Scientist: How does a binder grip a surface where exposed aromatic rings sit among charged side chains? The target is a YdhG-like domain-containing protein from Actinomycetes, and the binder is a nanobody, numbered sequentially rather than by an antibody scheme.

The target sequence is MAPGSVDEYLAGFDPERRAVLEQFRQAVHRAVPGVTETISYGMPTFELDGRRLVHVAGWKKHVAFYPTPGGDPEFERAIDPYRAAKAALHFRYSDPIPLPLVEQIVTLLRERDGADDSS

The starting nanobody is QVQLQESGGGLVQPGGSLRLSCAASGRIYSNHALSWFRQAPGKEREFVAVAFLRYGLTFYADSVQGRFTVSRDDAKNTVYLQMNSLKPEDTAVYYCAIEDWRRSRGDSRYWGQGTQVTVSA

Backbone model:
Amino acid sequence: MAPGSVDEYLAGFDPERRAVLEQFRQAVHRAVPGVTETISYGMPTFELDGRRLVHVAGWKKHVAFYPTPGGDPEFERAIDPYRAAKAALHFRYSDPIPLPLVEQIVTLLRERDGADDSS
Amino acid sequence: QVQLQESGGGLVQPGGSLRLSCAASGRIYSNHALSWFRQAPGKEREFVAVAFLRYGLTFYADSVQGRFTVSRDDAKNTVYLQMNSLKPEDTAVYYCAIEDWRRSRGDSRYWGQGTQVTVSA
């Protein structure tokens, strides 16, 4: 029963959560023009140039992002309220969605994916 | 080159438990994902669980969430799948796989040979 596309994945959510997940989906596309979508490990996965950049998953109470990029101290402070694990961010459906921060996260993931010291 | 060998499959009654092992014979790096897939007769191979080594994250397919647990023994270079509360629907050949998680599926993925799990009254 795994969904075969991001559209199928989203169709499995109630309207309110689906709307929030769609905002995250669009933020990824805005941050990385040319990104493509697939399903990997049962969750929406965004790829560029044959590489996976980020996984975005909907859970009962939050949207989750994996992995998390590193950044300067100001960036680290900005994402700290959302950090759930070393490389996981959680955004509760009930909280305001920080879309500019989400776009910054994805931009940094793209930059880190092309750099050696992200290994 | 990494070679993977699954073991621990068998016949078990519904409600029972099994622990699958996946022993790796090559170097495993922090950017690897170690995963379990399964394939029932006449069906496509489906995702079961994944562990991302660098980040210590694990994820499970909805159908097994809460019943299956992935763990690792780094000293033995082995990944485990603990399967509890088994159902007839869990009957399948179980495969472990390793890949560089940042690359598209299929580019760097290595598969084991599979181990049969049969859940039958």

Colleague: Every structure and binding effect here is predicted, not measured. Initially, nanobody Phe47 in the framework and Val50 and Phe52 in CDR2 surround target Tyr41, while the CDR3 loop runs beside target Gly50, Arg51 and Arg52.

Scientist: Does F59E with S104L improve binding, or is it a liability?

Colleague: It's a large predicted liability. Nanobody Phe59 starts against target Met43 and Tyr66, and Ser104 hydrogen-bonds to target Gly50. The mutant has no reliable pose, perhaps because a carboxylate suits that hydrophobic patch poorly.

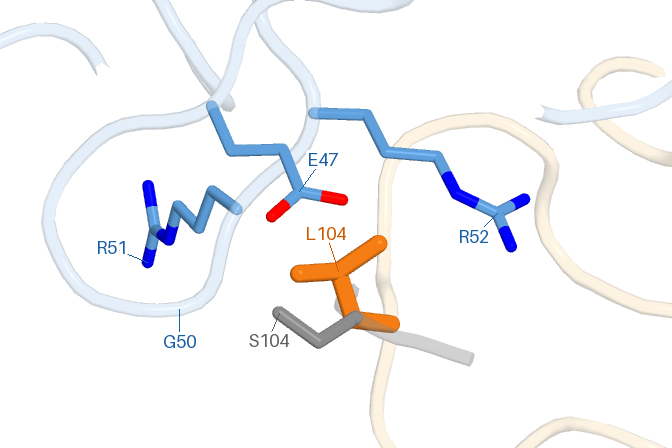
S104L is shown near target Gly50 and Arg51, with the old side chain gray, the new one orange and target residues blue. Here and below, any dashes link polar atoms that lie close in one sampled model; only those that persist from model to model count as bonds in the text.

Scientist: Do E99S, R103G, R105H and R109K impair binding?

Colleague: Yes, predicted binding is severely impaired, and the placement is uncertain. Nanobody Glu99 normally hydrogen-bonds to target Tyr41 and forms a salt bridge with target Arg52. Losing that may outweigh any relief from removing the nanobody's Arg103 charge beside target Arg51.

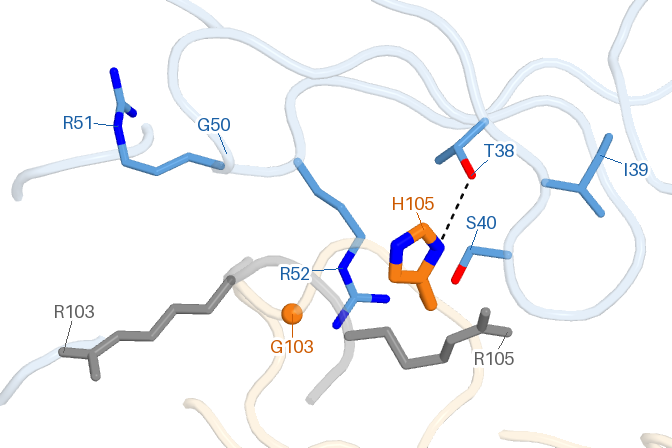
R105H and R103G are shown with target Thr38, Arg51 and Arg52.

Scientist: Any binding benefit from R54I with Y55F?

Colleague: No predicted benefit, no harm, so the starting design stays. Nanobody position 54 loses only marginal contacts. Phe55 rests on target Pro67 and Ala87 as tyrosine does, suggesting the hydroxyl adds little in this pose.

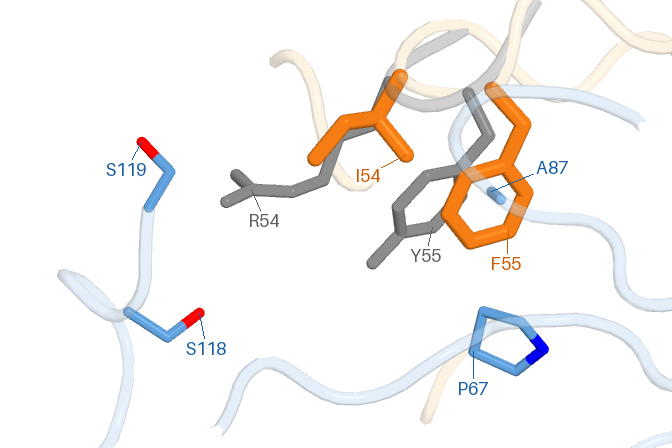
Y55F and R54I are shown with target Pro67, Ala87 and Ser119.

Scientist: What is the expected outcome of Y55I with D107F, relative to the best design so far?

Colleague: Binding is likely impaired in the prediction, and no dependable pose emerges. Nanobody Asp107 has no steady contact to lose, while branched isoleucine may cover target Pro67 and Ala87 less well than a flat ring.

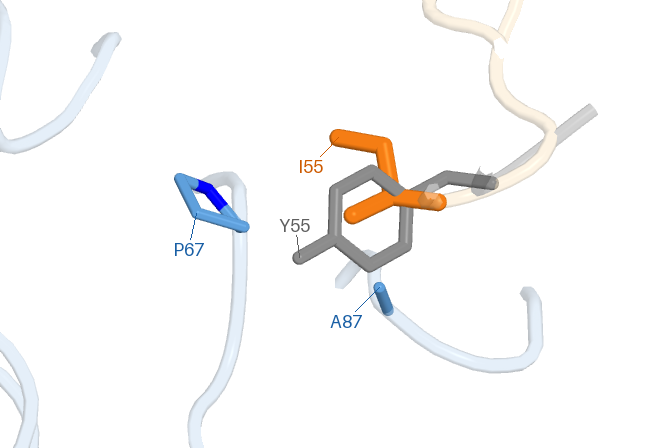
Y55I is shown with target Pro67 and Ala87.

Scientist: Is weaker binding expected with L57W, E99Q, R102D and R103Q?

Colleague: Yes, much weaker binding is predicted. Nanobody Leu57 fits against target Tyr66, Ala87 and Ala88, where tryptophan may be too bulky, and Gln99 cannot form a salt bridge with target Arg52. Without a trustworthy pose, both explanations are tentative.

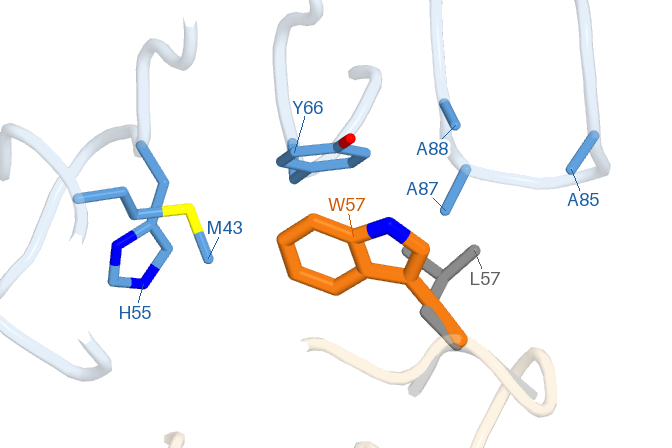
L57W is laid onto the earlier design's pose, with target Tyr66, Ala87 and Ala88.

Scientist: Is complex formation favoured or disfavoured by V50F, F52H, L57I and R102F?

Colleague: Disfavoured, in the prediction, with no settled arrangement. Nanobody Val50 and Phe52 both touch target Tyr41, so enlarging one and making the other polar could spoil that fit, though the other substitutions may contribute.

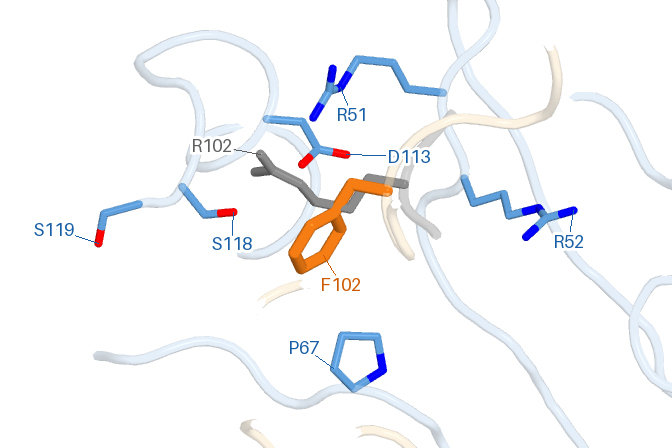
R102F is shown with target Arg51, Arg52 and Asp113.

Scientist: Does S35R with R105K help binding, or is it a liability?

Colleague: It's a serious predicted liability, and the mutant cannot be placed reliably. Nanobody Ser35 only grazes target Tyr41, as Arg105 does target Arg52. Those contacts explain little, although arginine at 35 might crowd the tyrosine.

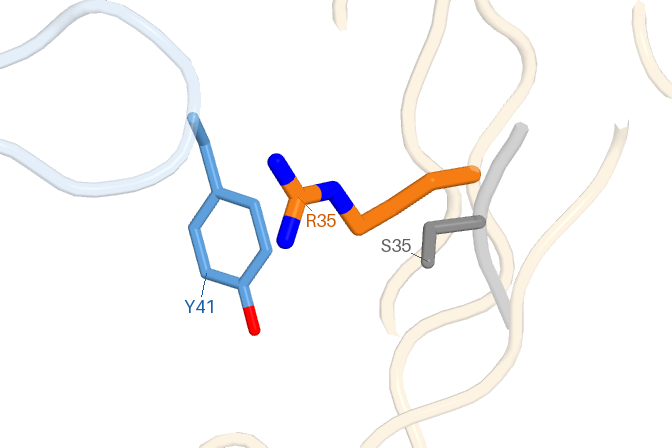
S35R is shown with target Tyr41.

Scientist: Do D100R and W101Y impair binding?

Colleague: No, they improve predicted binding, and both carry forward. Nanobody Trp101 lies on target Pro67, whereas Tyr101 rests against and hydrogen-bonds to target His55, its backbone bonding to target Arg52. Tyrosine plausibly suits histidine by offering both a ring and a hydroxyl. Nanobody Arg100 merely brushes target Arg52, and Arg102 no longer holds its charge near target Arg51.

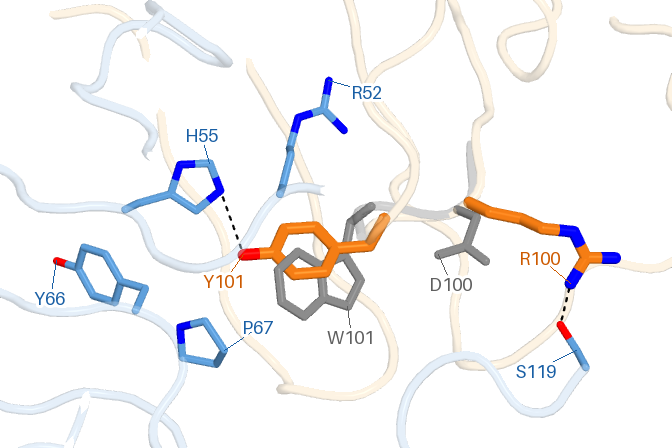
W101Y and D100R are shown with target Arg52, His55 and Pro67.

Scientist: Any benefit from F52V, R102G, S104P and D107E?

Colleague: Yes, a large predicted benefit, and all four are kept. Nanobody Val52 still touches target Tyr41, now joined by nanobody Phe59 and Tyr101. Position 102 trades bonds to target Arg52 and Leu53 for a backbone bond to Arg51, and nanobody Pro104 lies against target Gly50 and Arg51 without serine's hydrogen bonds. Nanobody Arg54 gains a salt bridge to target Asp117, while position 107 remains unengaged. Flexible glycine and rigid proline may together reshape CDR3, with less positive charge facing the target's arginines.

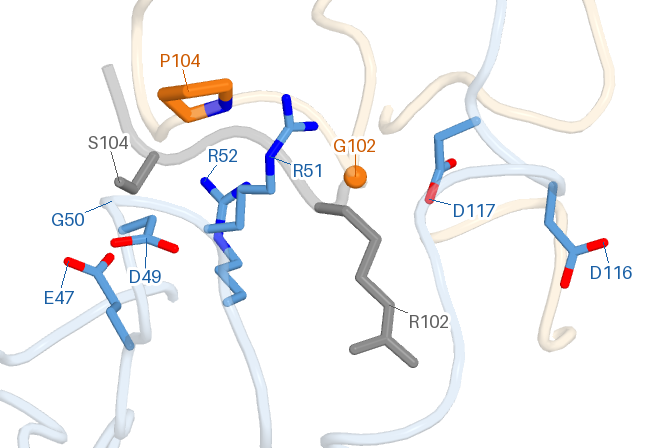
R102G and S104P are shown with target Gly50, Arg51 and Arg52.

Scientist: How should Y55F with E99Y compare with the best design so far?

Colleague: Binding is expected to be far poorer, with no credible pose. Y55F appears tolerated in the earlier mutant, so suspicion falls on replacing nanobody Glu99 with a bulky, uncharged ring beside target Tyr41 and Arg52.

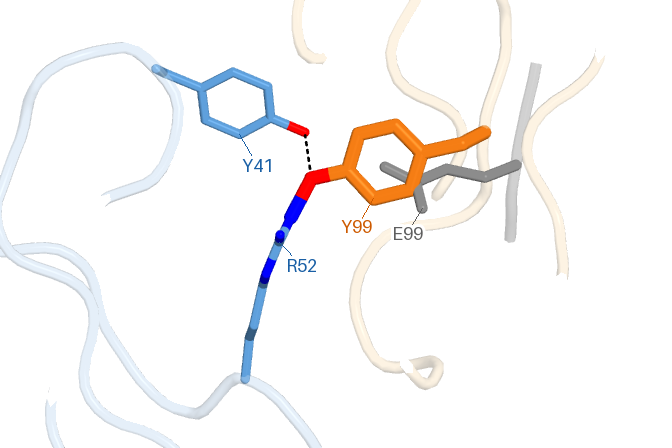
E99Y is shown with target Tyr41 and Arg52.

Scientist: Would a mutant with E99R, Y101V, R103T and P104D be expected to bind less well?

Colleague: Yes, far weaker binding is predicted. The nanobody moves elsewhere, pairing its Arg99 with target Asp14 and Glu16, and its Asp104 with target Lys61. Reversing the charge facing target Arg52 and losing the bond to target His55 probably undermine the original site.

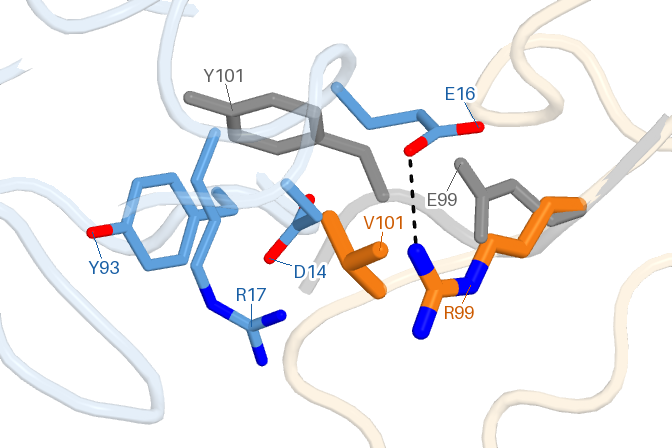
Y101V and E99R are shown with target Asp14, Glu16, Arg17 and Tyr93, the old binder laid onto the new pose.

Scientist: Do A33S and G102R favour or disfavour the complex?

Colleague: It is predicted to be strongly disfavoured. Nanobody Ser33 gains a hydrogen bond to target Tyr41, and Arg102 a salt bridge to target Asp113. However, nanobody Arg54 loses its bridge to target Asp117, and Tyr101 its backbone bond to target Arg52. New contacts apparently need not repay those they displace.

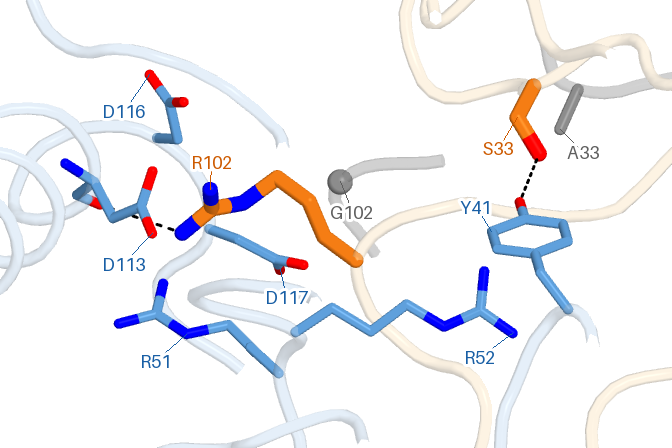
G102R and A33S are shown with target Tyr41, Arg52 and Asp113.

Scientist: Is V50I with E99G an improvement or a liability?

Colleague: A major predicted liability, leaving the pose unresolved. Both nanobody positions meet target Tyr41. Isoleucine adds bulk there while glycine removes the polar links to target Tyr41 and Arg52, and either change could matter.

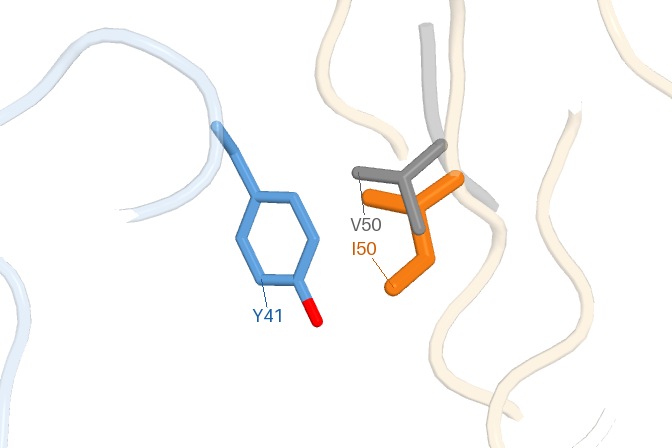
V50I is shown with target Tyr41.

Scientist: Do R54I, E99G, G102R and R105K impair binding?

Colleague: No, predicted binding is left about intact, though the mutant is not adopted. Nanobody positions 54, 99 and 105 lose salt bridges to target Asp117, Arg52 and Glu47, respectively. The pose shifts, and nanobody Arg102 pairs backbones with target Arg52 and bridges to target Asp113. That may compensate, so the cost of E99G or G102R seems to depend on context.

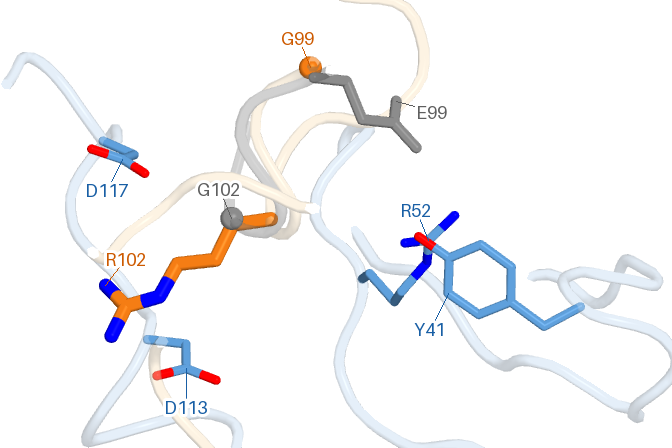
G102R and E99G are shown with target Tyr41, Arg52 and Asp113.

Scientist: What outcome is expected from R54H, L57Y, Y101H and P104E?

Colleague: Predicted binding is much impaired relative to the best design so far. In a shifted pose, nanobody His101 touches target Arg52 but lacks tyrosine's contacts with target Tyr41 and His55. Nanobody Tyr57 takes over target Pro67 and Ala87 from nanobody Tyr55, suggesting the larger residue displaces its neighbour.

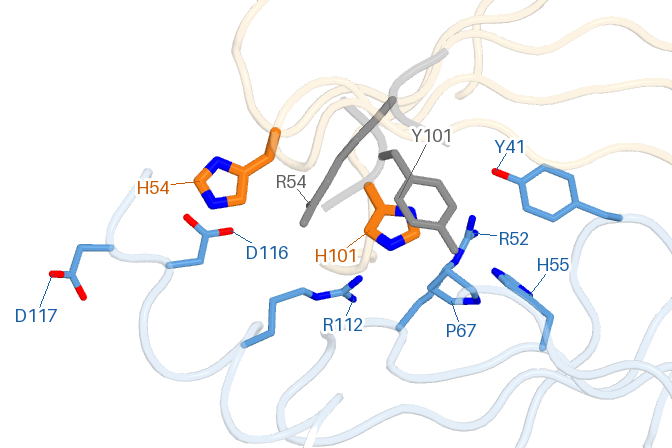
Y101H and R54H are shown with target Arg52, His55 and Asp116.

Scientist: Would weaker binding be expected from R54I with S108Y?

Colleague: No, better binding is predicted, and both are kept. Nanobody position 54 exchanges its bridge to target Asp117 for packing against target Ala115 and Asp116. Nanobody Tyr55 gains hydrogen bonds to target Arg112 and Asp116, although Pro104 leaves target Gly50 and Arg51. The target's tail may fit better, but earlier mutants containing R54I are neutral, and nanobody Tyr108 could help indirectly despite making no steady contact.

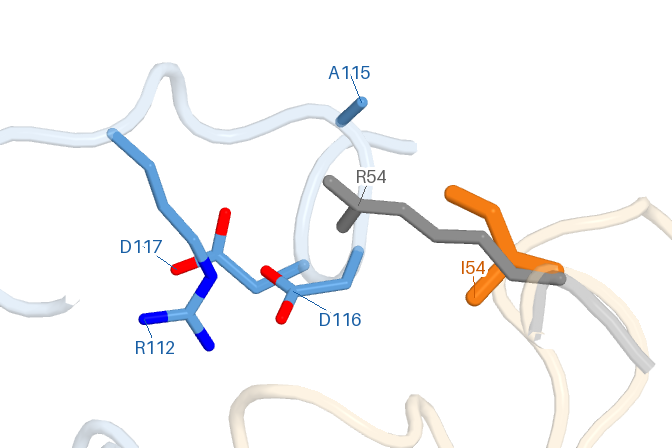
R54I is shown with target Arg112, Ala115, Asp116 and Asp117.

Scientist: Is complex formation favoured or disfavoured by F59M, E99F, R100E and Y101H?

Colleague: Heavily disfavoured, by prediction, with no convincing pose. These substitutions alter three partners of target Tyr41 at once. Nanobody Arg100 also now lies along target Asp117 to Ser119, an acidic tail that could repel glutamate.

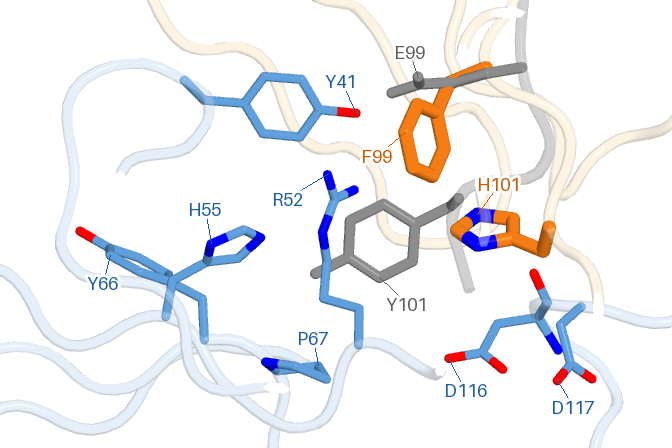
Y101H and E99F are laid onto the earlier design's pose, with target Tyr41, Arg52 and His55.

Scientist: Does Y101W with R105K improve binding, or is it a liability?

Colleague: It's a large predicted liability. Nanobody Trp101 still touches target Tyr41, Arg52 and His55, but without tyrosine's hydrogen bonds, and Lys105 lacks the salt bridge to target Glu47. The pose shifts, and nanobody Ile54 leaves the target's tail. Conserving aromaticity and charge seems insufficient when the bonding geometry changes.

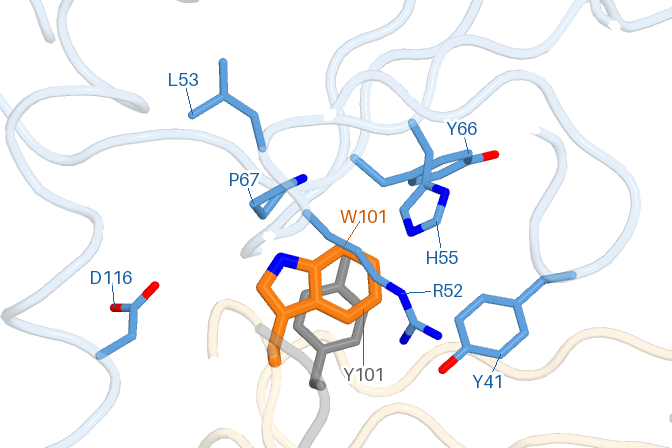
Y101W is shown with target Tyr41, Arg52 and His55.

Scientist: Which design is best overall?

Colleague: The one carrying F52V, R54I, D100R, W101Y, R102G, S104P, D107E and S108Y. Its interface is confidently modelled, and it is predicted to bind far better than the start.

Its sequence is QVQLQESGGGLVQPGGSLRLSCAASGRIYSNHALSWFRQAPGKEREFVAVAVLIYGLTFYADSVQGRFTVSRDDAKNTVYLQMNSLKPEDTAVYYCAIERYGRPRGEYRYWGQGTQVTVSA

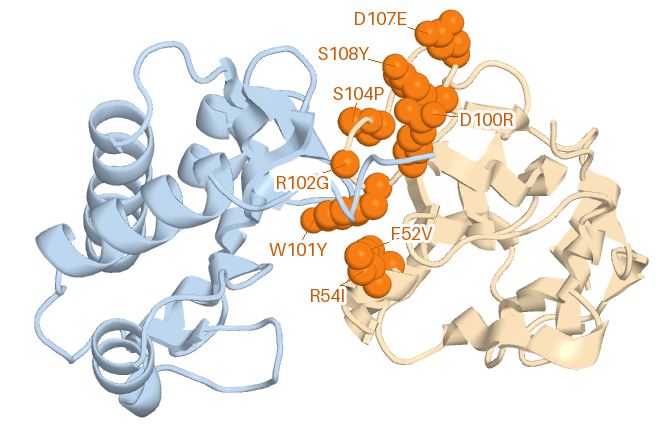
The whole final complex is shown with the target pale blue, the nanobody pale orange and side chains that differ from the start as orange spheres.

Scientist: So what does this target want from a binder?

Colleague: Since the substitutions come in groups, individual roles are inferred. The predictions favour hydrophobic nanobody residues, Phe47, Val50 and Phe59, around target Tyr41, with Leu57 against target Tyr66 and Ala87. They favour a ring at nanobody 55 over target Pro67, glutamate at 99 linking target Tyr41 and Arg52, and tyrosine at 101 bonding to target His55.

Further along CDR3, they favour Gly102 and Pro104 beside target Arg52, and Arg103 and Arg105 paired with target Asp117 and Glu47. Nanobody Ile54 and Arg100 hold the target's tail. The predictions argue against charge or extra bulk in the hydrophobic patch, against other rings at 101, and against giving up Glu99 without compensating contacts.